# Nanobody variants against a DUF3572 domain-containing protein

The target is a DUF3572 domain-containing protein from Hyphomicrobiales.

Target sequence: MIRDREPPMSLEGAEQLAIKALAFLASEPEELGRFLALAGIGPETLRTAAADPGFLAAVLEYFLENEPLLLVLAARDNIRPTMFAAARFLLDREMSDGDHSA

Starting nanobody and first template, numbered sequentially rather than by an antibody scheme: QVQLVESGGGVVQPGRSLRLSCAASGFTISLYDMGWYRQAPGKQRELVASIKIFTGGTKYADSVKGRFTISRDNSKNTMYLQMNSLKPEDTAVYYCAKQIFNGPRTARDVWGQGTQVTVSS

This is the structural model for those sequences.
């Protein structure tokens, strides 16, 4: 029996991957702290930053810039590493499409 | 509502310094690549400096390398451009922009109104 191929990534799929990546960071206190520090997110700004449409995209970018961490999560959860970039691209398009001010 | 407001421009003599500010509201600047652009009369808008999310890695146009420094203060949601050793060629309207991953998008980028910098004797 041939396994079904994964469907083309949807926006919902990209968000779910980003949430999985965030959950992974949350289980790794030192990595979570490094992410927040690099993103300039402190206690006072966390609520606002977490509500920003760019937050999940920033989580994915952190993994894309930290390949060893990306590969650990990918191997653990049987995710093709290329899906991280695809997800980042989809979330980026969503933010861009939301900026249609003329 | 996403807004960017530039300030700090003015008229200065060659060799002097200015510091531009870009106050952002409606989004968190630390989550995005950000950039400074300029447009001189009769010319197309050009990227002057950019700063990447996380590493804070910076890029500069060749014409400003070593003289201009981009930075940001995430606690104030504000980006800066320190402009030293100003030259008449730096005369332009300066804009800040929210860049999407892999650099600025065309007309869809969020831009401020601009701040005029004039370098003349």
């Amino acid at each position: 029996m041939i396994r079904d191929r994964e469907p083309p990534m949807s926006l919902e799929g990209a968000e779910q991957l980003a949430i999985k990546a965030l959950a992974f960071l949350a289980s790794e206190p030192e990595e979570l702290g490094r992410f927040l520090a690099l993103a300039g997110i402190g206690p006072e700004t966390l609520r606002t930053a977490a509500a920003d449409p760019g937050f999940l995209a920033a989580v994915l970018e952190y993994f894309l810039e930290n390949e060893p961490l990306l590969l650990v999560l990918a191997a653990r959860d049987n995710i093709r590493p290329t899906m991280f970039a695809a997800a980042r691209f989809l979330l980026d398009r969503e933010m861009s499409d939301g900026d249609h001010s003329a | 509502q996403v807004q960017l407001v530039e300030s700090g421009g003015g008229v200065v003599q060659p060799g002097r310094s200015l510091r531009l500010s870009c106050a952002a509201s409606g989004f968190t600047i630390s989550l995005y690549d950000m950039g400074w652009y300029r447009q001189a009369p009769g010319k197309q808008r050009e990227l002057v400096a950019s700063i990447k999310i996380f590493t804070g890695g910076t890029k500069y146009a060749d014409s400003v390398k070593g003289r201009f420094t981009i930075s940001r203060d995430n606690s104030k949601n504000t980006m800066y451009l320190q402009m030293n050793s100003l030259k008449p060629e730096d005369t332009a309207v300066y804009y800040c922009a929210k860049q999407i991953f892999n650099g600025p998008r065309t007309a869809r980028d969020v831009w401020g109104q601009g701040t005029q910098v004039t370098v003349s004797s």

All structures and effects described here are computed predictions, and none is confirmed by experiment.

## Tyr32 to Thr and Lys52 to His

For the variant with Tyr32 to Thr and Lys52 to His, predicted binding affinity declines sharply. In the template, Tyr32 of CDR1 rests against target Asp52 and Gly54 and hydrogen-bonds to both, while Lys52 of CDR2 only grazes target Glu65. The variant cannot be placed reliably. Threonine is probably too short to replace the tyrosine, although either substitution could be responsible.

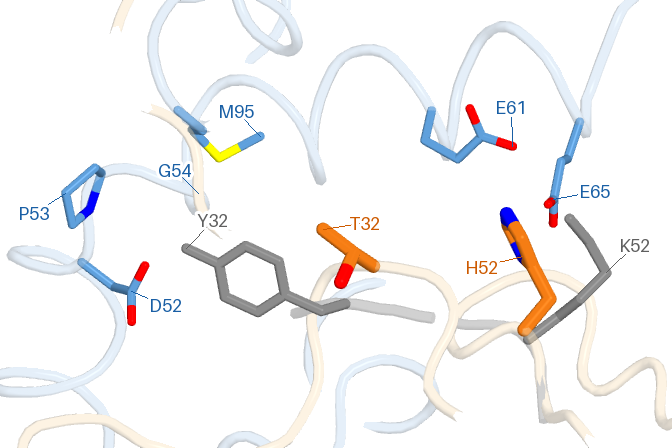
Tyr32 to Thr and Lys52 to His laid onto the template's pose, with old side chains gray, new ones orange, and target residues, including Asp52, Gly54 and Glu65, blue. Only one of the repeated predictions is pictured each time, with dashes for its possible hydrogen bonds; the text counts only contacts that most of the models share.

## Ser30 to Arg and Val110 to Tyr

Predicted affinity following Ser30 to Arg and Val110 to Tyr turns out much lower. Ser30 of CDR1 hydrogen-bonds to the backbone of target Ala39, and Val110 of CDR3 makes only marginal contact with target Asp99. No dependable binding mode emerges for the variant. Arginine may not fit so near the target backbone, but its effect is not isolated here.

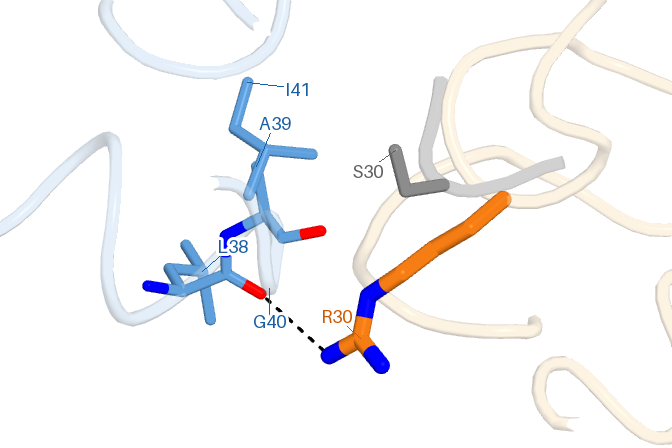
Ser30 to Arg beside target Leu38, Ala39, Gly40 and Ile41.

## Phe54 to Ile

Taken on its own, Phe54 to Ile appears to disfavor predicted binding. Phe54 of CDR2 fills a largely hydrophobic site formed by target Phe35, Leu38, Ala39, Ala58, Glu61, Tyr62 and Glu65. Isoleucine gives up Ala58, Tyr62 and Glu65, suggesting that its beta-branched shape fits less well. The nanobody also shifts, gaining a salt bridge from its Lys52 to target Glu61 but losing contact with target Ala49 and Gly40.

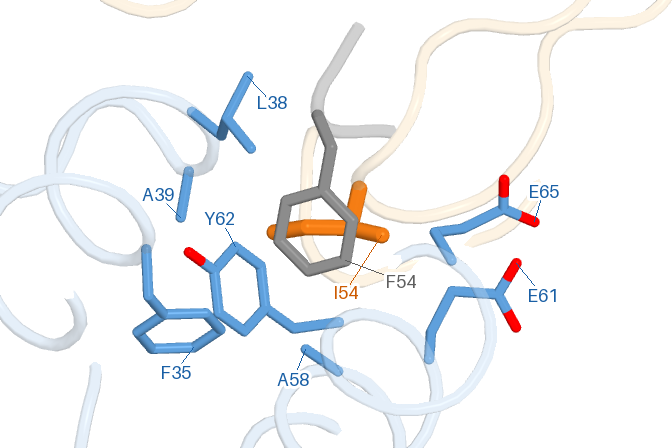
Phe54 to Ile among target Phe35, Leu38, Ala39, Glu61 and Tyr62.

## Phe54 to Asn and Phe101 to Tyr

For the variant with Phe54 to Asn and Phe101 to Tyr, modelled affinity falls steeply, and its placement is uncertain. Phe101 of CDR3 only brushes target Arg88 and Asp92 in the template. A small polar amide in the hydrophobic site is therefore the likelier cause, though the tyrosine may contribute.

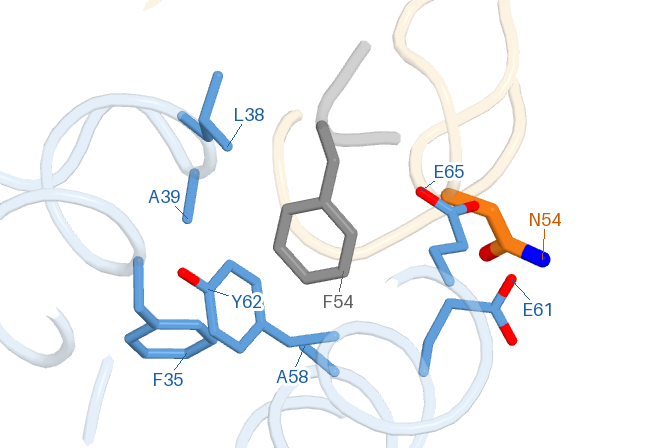
Phe54 to Asn laid onto the template's pose, near target Phe35, Leu38 and Tyr62.

## Phe54 to Pro and Ile100 to Arg

Computed affinity following Phe54 to Pro and Ile100 to Arg turns out far lower. Proline removes the aromatic ring and constrains the CDR2 backbone, while arginine replaces a CDR3 side chain lying against target Asp92 and Ser96. There is no reliable structure to show which matters more.

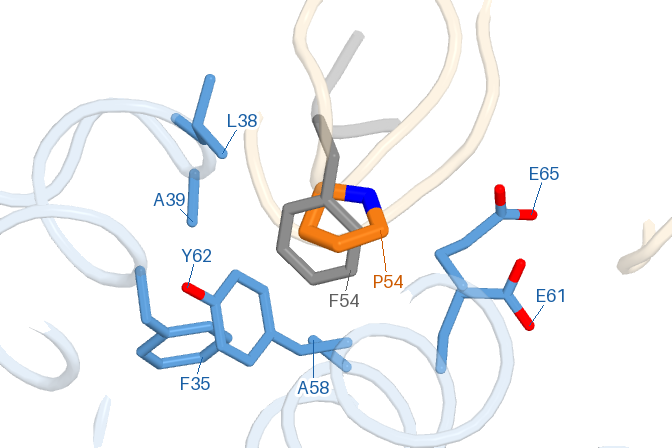
Phe54 to Pro near target Phe35, Leu38, Ala58 and Tyr62.

## Leu31 to Asp and Phe101 to Leu

Taken together, Leu31 to Asp and Phe101 to Leu appear to disfavor predicted binding. Leu31 of CDR1 sits against target Ala49, Asp52 and Phe55. The variant docks differently: its Asp31 hydrogen-bonds to target Ser10, touches Gly13 and lies near the like-charged Glu12, while its Leu101 has no stable partner. A carboxylate plausibly suits neither the acidic nor the nonpolar residues of the original site.

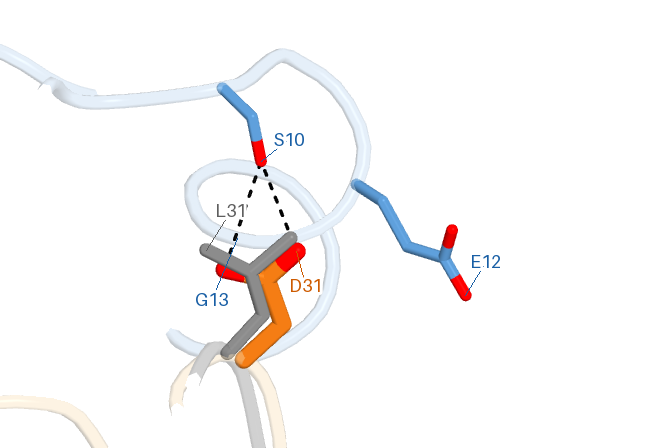
Leu31 to Asp near target Ser10, Glu12 and Gly13, with the template laid onto the new pose.

## Phe54 to Leu and Pro104 to Leu

For the variant with Phe54 to Leu and Pro104 to Leu, predicted affinity improves. Leu54 contacts target Phe35, Leu38, Ala39 and Glu61 and, unlike isoleucine, still reaches Tyr62. Position 104 in CDR3 has no persistent contact before or after. The nanobody shifts so that its Ser30 rests on target Ala39, its Leu31 trades target Ala49 for Gly54, and its Asp33 nears the like-charged target Asp92.

The gain could reflect the fit of Leu54, a CDR3 loop freed of proline, or both. This variant becomes the template.

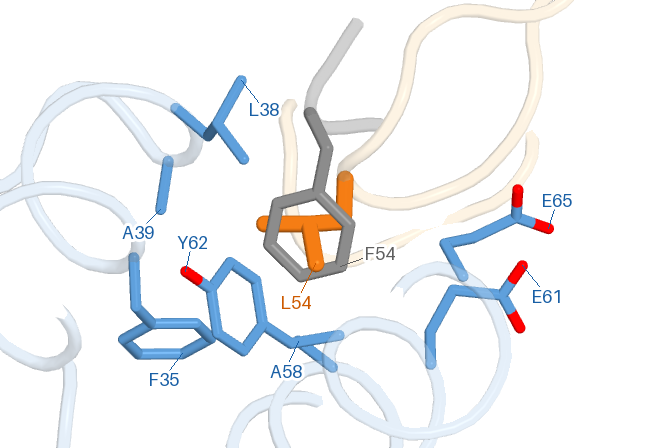
Phe54 to Leu among target Phe35, Leu38, Ala39, Glu61 and Tyr62.

## Leu31 to Val and Phe101 to Lys

Modelled affinity following Leu31 to Val and Phe101 to Lys turns out lower. In a shifted pose, Val31 keeps the leucine's contacts with target Asp52, Gly54 and Phe55 and adds Ala58. Phe101 lies against target Asp92 and Met95 in this template, whereas lysine only skims Phe89 and Asp92. Either the altered shape at 31 or the reduced packing at 101 could be the cause.

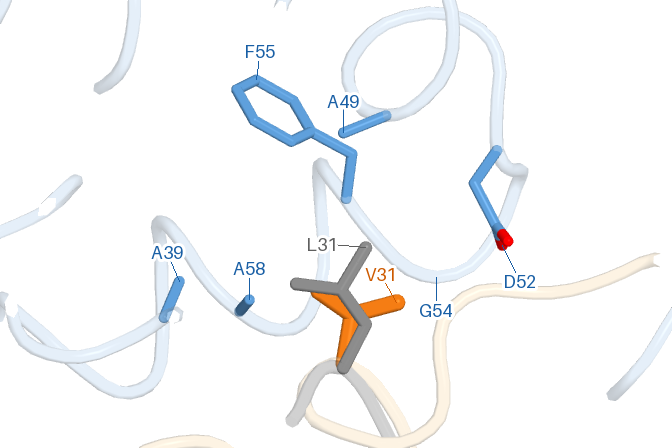
Leu31 to Val near target Asp52, Gly54, Phe55 and Ala58.

## Ser30 to Arg and Asp33 to Asn

Together, Ser30 to Arg and Asp33 to Asn appear to disfavor predicted binding strongly, leaving no trustworthy pose. Neutralizing Asp33 of CDR1 should ease repulsion from target Asp92, but any such benefit may be outweighed by losing the serine's close fit against target Ala39.

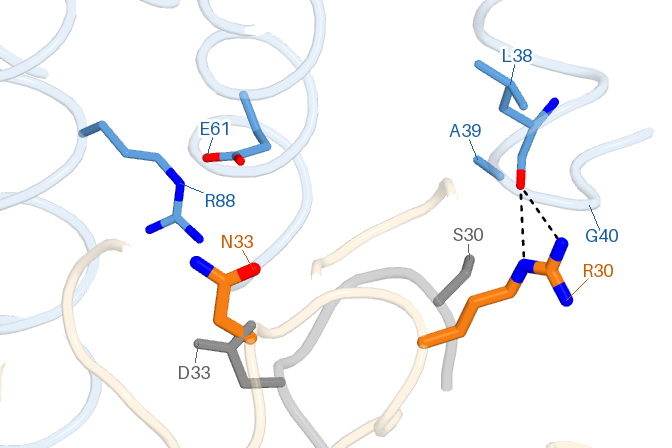
Ser30 to Arg and Asp33 to Asn with target Ala39, Gly40, Glu61 and Arg88.

## Ile100 to Tyr and Phe101 to Ile

For the variant with Ile100 to Tyr and Phe101 to Ile, computed affinity holds steady. Ile100 has no stable partner in this template, whereas tyrosine reaches target Ser96. Ile101 keeps target Asp92 and exchanges Met95 for Arg93. These contacts seem roughly interchangeable, and the template is retained.

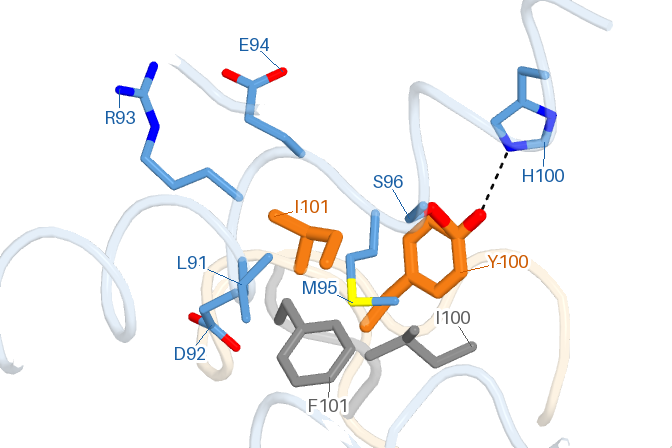
Ile100 to Tyr and Phe101 to Ile near target Asp92, Arg93, Met95 and Ser96.

## Thr28 to Ser and Phe101 to Tyr

Predicted affinity following Thr28 to Ser and Phe101 to Tyr turns out much lower, with no reliable docking. Thr28 of CDR1 hydrogen-bonds to target Asp52 through its backbone, as serine also could. Tyrosine merely adds a hydroxyl to the ring beside target Asp92 and Met95. The contacts do not explain so large a loss.

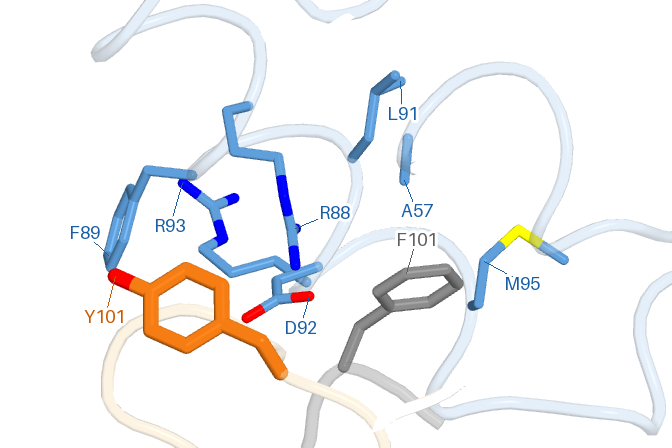
Phe101 to Tyr laid onto the template's pose, near target Arg88, Asp92 and Met95.

## Ile100 to Gly and Phe101 to Ser

As a pair, Ile100 to Gly and Phe101 to Ser appear to favor predicted binding. The pose shifts, the phenylalanine's packing against target Asp92 and Met95 disappears, and neither new residue makes a lasting contact. Direct contacts thus do not account for the gain, though smaller residues may let CDR3 settle more comfortably. Both substitutions enter the template.

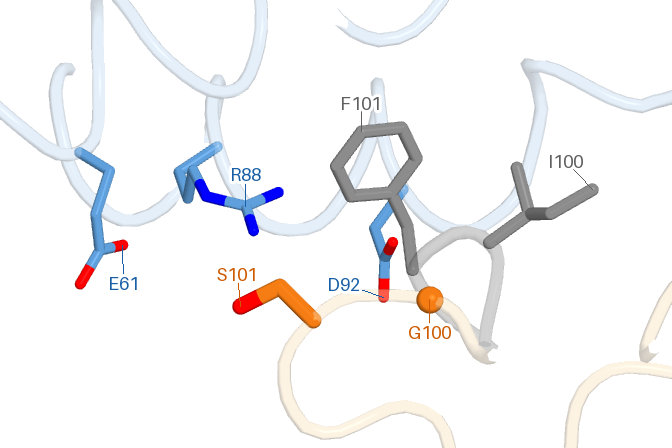
Ile100 to Gly and Phe101 to Ser with target Glu61, Arg88 and Asp92, the preceding template laid onto the new pose.

## Ser30 to Asp

For the Ser30 to Asp variant, modelled affinity declines sharply, and the complex is poorly defined. Serine nestles against target Ala39 and hydrogen-bonds to its backbone. Aspartate is larger, charged and unable to donate a side-chain hydrogen bond, which probably makes it a poor match.

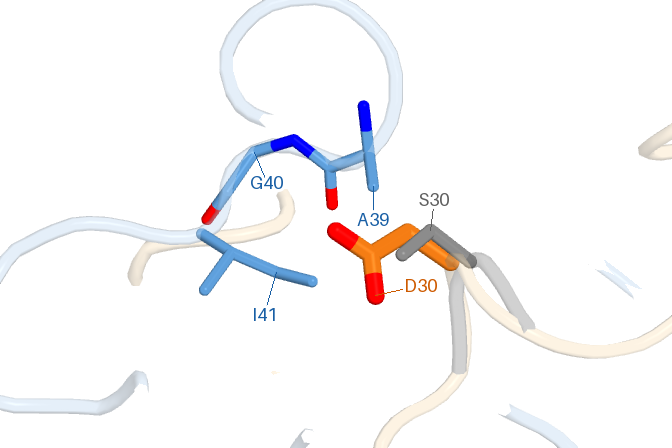
Ser30 to Asp laid onto the template's pose, beside target Ala39, Gly40 and Ile41.

## Ser30 to Arg

Predicted affinity following Ser30 to Arg alone turns out far lower. The serine that bonds to target Ala39 is gone, and the nanobody has no dependable placement. This substitution could therefore suffice to explain both earlier variants containing it. Since either charge fares badly, the site seems to call for a small, neutral side chain.

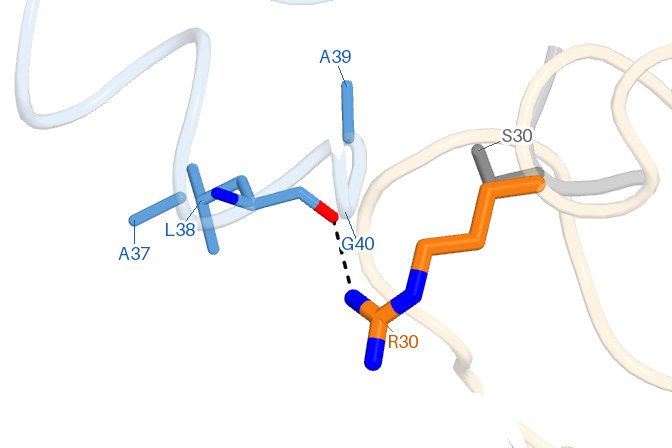
Ser30 to Arg beside target Ala37, Leu38, Ala39 and Gly40.

## Ser101 to Ile

Taken on its own, Ser101 to Ile appears binding-neutral in the prediction. Where serine has no stable partner, isoleucine lightly touches target Pro53, Gly54, Ala57, Leu91 and Arg93, and the nanobody's Asn102 comes to rest on target Arg93. These contacts apparently bring little net benefit, and the template keeps serine.

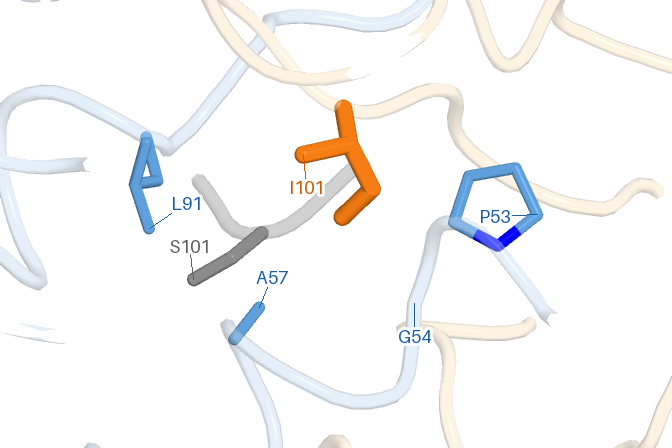
Ser101 to Ile near target Pro53, Gly54, Ala57 and Leu91, with the template laid onto the new pose.

## Tyr32 to Val and Ser101 to Arg

For the variant with Tyr32 to Val and Ser101 to Arg, computed affinity declines. Valine loses the tyrosine's packing and hydrogen bonds at target Asp52 and Gly54, while Arg101 gains contact with target Phe89 in a shifted pose. The missing tyrosine is the likelier cause, although it is again not tested alone.

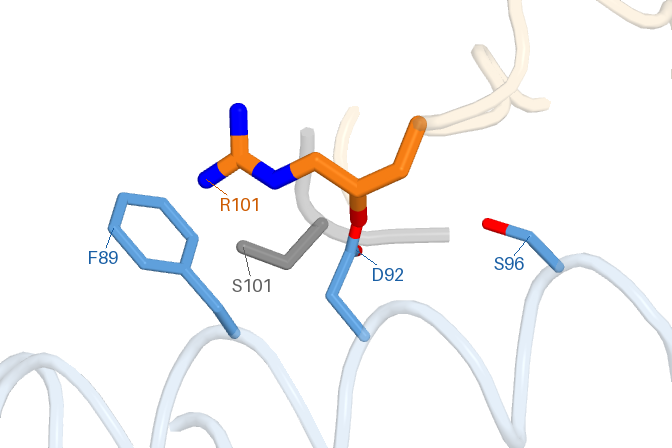
Ser101 to Arg near target Phe89, Asp92 and Ser96, with the template laid onto the new pose.

## Ile53 to Gln

Modelled affinity following Ile53 to Gln turns out lower. Ile53 of CDR2 lies against target Ala57, Ala58, Glu61 and Arg88. As the pose shifts, glutamine keeps Glu61 and hydrogen-bonds to Arg88 but leaves the alanines. The new bond seems not to repay the lost nonpolar packing.

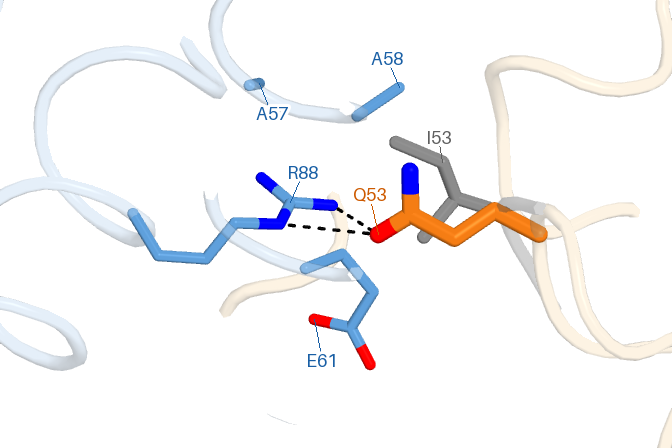
Ile53 to Gln among target Ala57, Ala58, Glu61 and Arg88.

## Leu31 to Thr

By itself, Leu31 to Thr appears to disfavor predicted binding strongly. Threonine retains target Gly54 and Phe55 and exchanges Asp52 for Ala58, while the nanobody's framework Asn74 gains a hydrogen bond to the backbone of target Leu38. These modest changes do not fully explain the drop, but a shorter, polar side chain may cover the patch poorly.

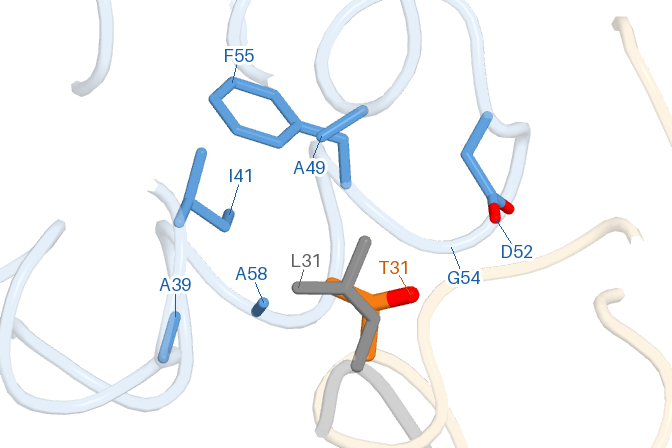
Leu31 to Thr near target Asp52, Gly54, Phe55 and Ala58.

## Ser101 to His

For the Ser101 to His variant, predicted affinity improves. Serine has no persistent contact, whereas histidine settles against target Ala57. Its flat ring may fit this surface better than isoleucine, which only grazes it. The substitution is kept.

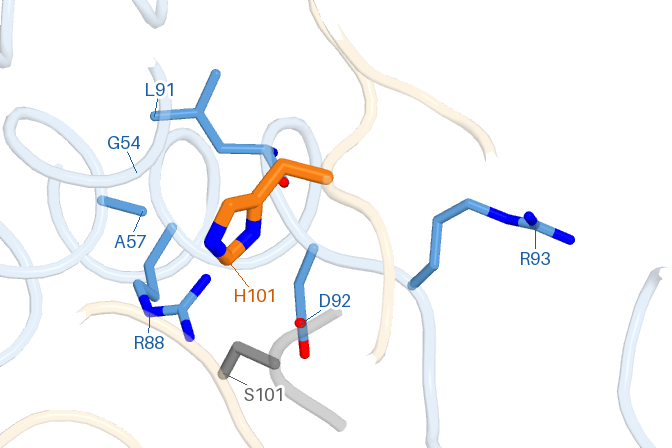
Ser101 to His near target Gly54, Ala57, Arg88 and Leu91, with the preceding template laid onto the new pose.

## The final design and what the target favors

The best design carries Phe54 to Leu, Ile100 to Gly, Phe101 to His (by way of serine) and Pro104 to Leu. It is predicted to bind far better than the start, and its interface is modelled with confidence.

Final sequence: QVQLVESGGGVVQPGRSLRLSCAASGFTISLYDMGWYRQAPGKQRELVASIKILTGGTKYADSVKGRFTISRDNSKNTMYLQMNSLKPEDTAVYYCAKQGHNGLRTARDVWGQGTQVTVSS

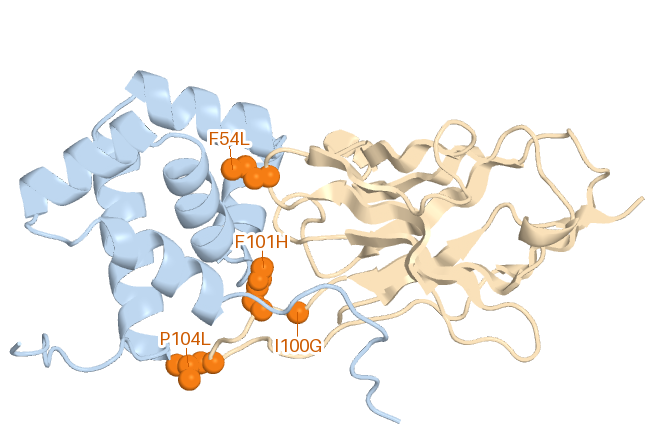
The final complex, with the target pale blue, the nanobody pale orange and side chains that differ from the start as orange spheres.

In CDR1, the predictions favor a small hydrogen-bonding serine at position 30 against target Ala39, and a nonpolar leucine at 31 over target Gly54 and Phe55. Paired substitutions also point to tyrosine at 32, bonding to target Asp52 and the Gly54 backbone.

In CDR2, they favor hydrophobic side chains: isoleucine at 53 on target Ala57 and Ala58, and a residue at 54, such as leucine, that spans target Phe35, Leu38 and Tyr62. Alongside, the nanobody's Lys52 forms salt bridges with target Glu61 and Glu65.

CDR3 appears more tolerant and does best with glycine at 100 and histidine at 101. In the final model its Gln99, Asn102 and Asp109 make polar contacts with the target's Leu90 to Arg93 stretch, although no variant tests them.

The predictions argue against bulk or charge at nanobody position 30, short or polar residues at 31, loss of the ring at 32, a polar residue at 53, and isoleucine, and probably asparagine or proline, at 54.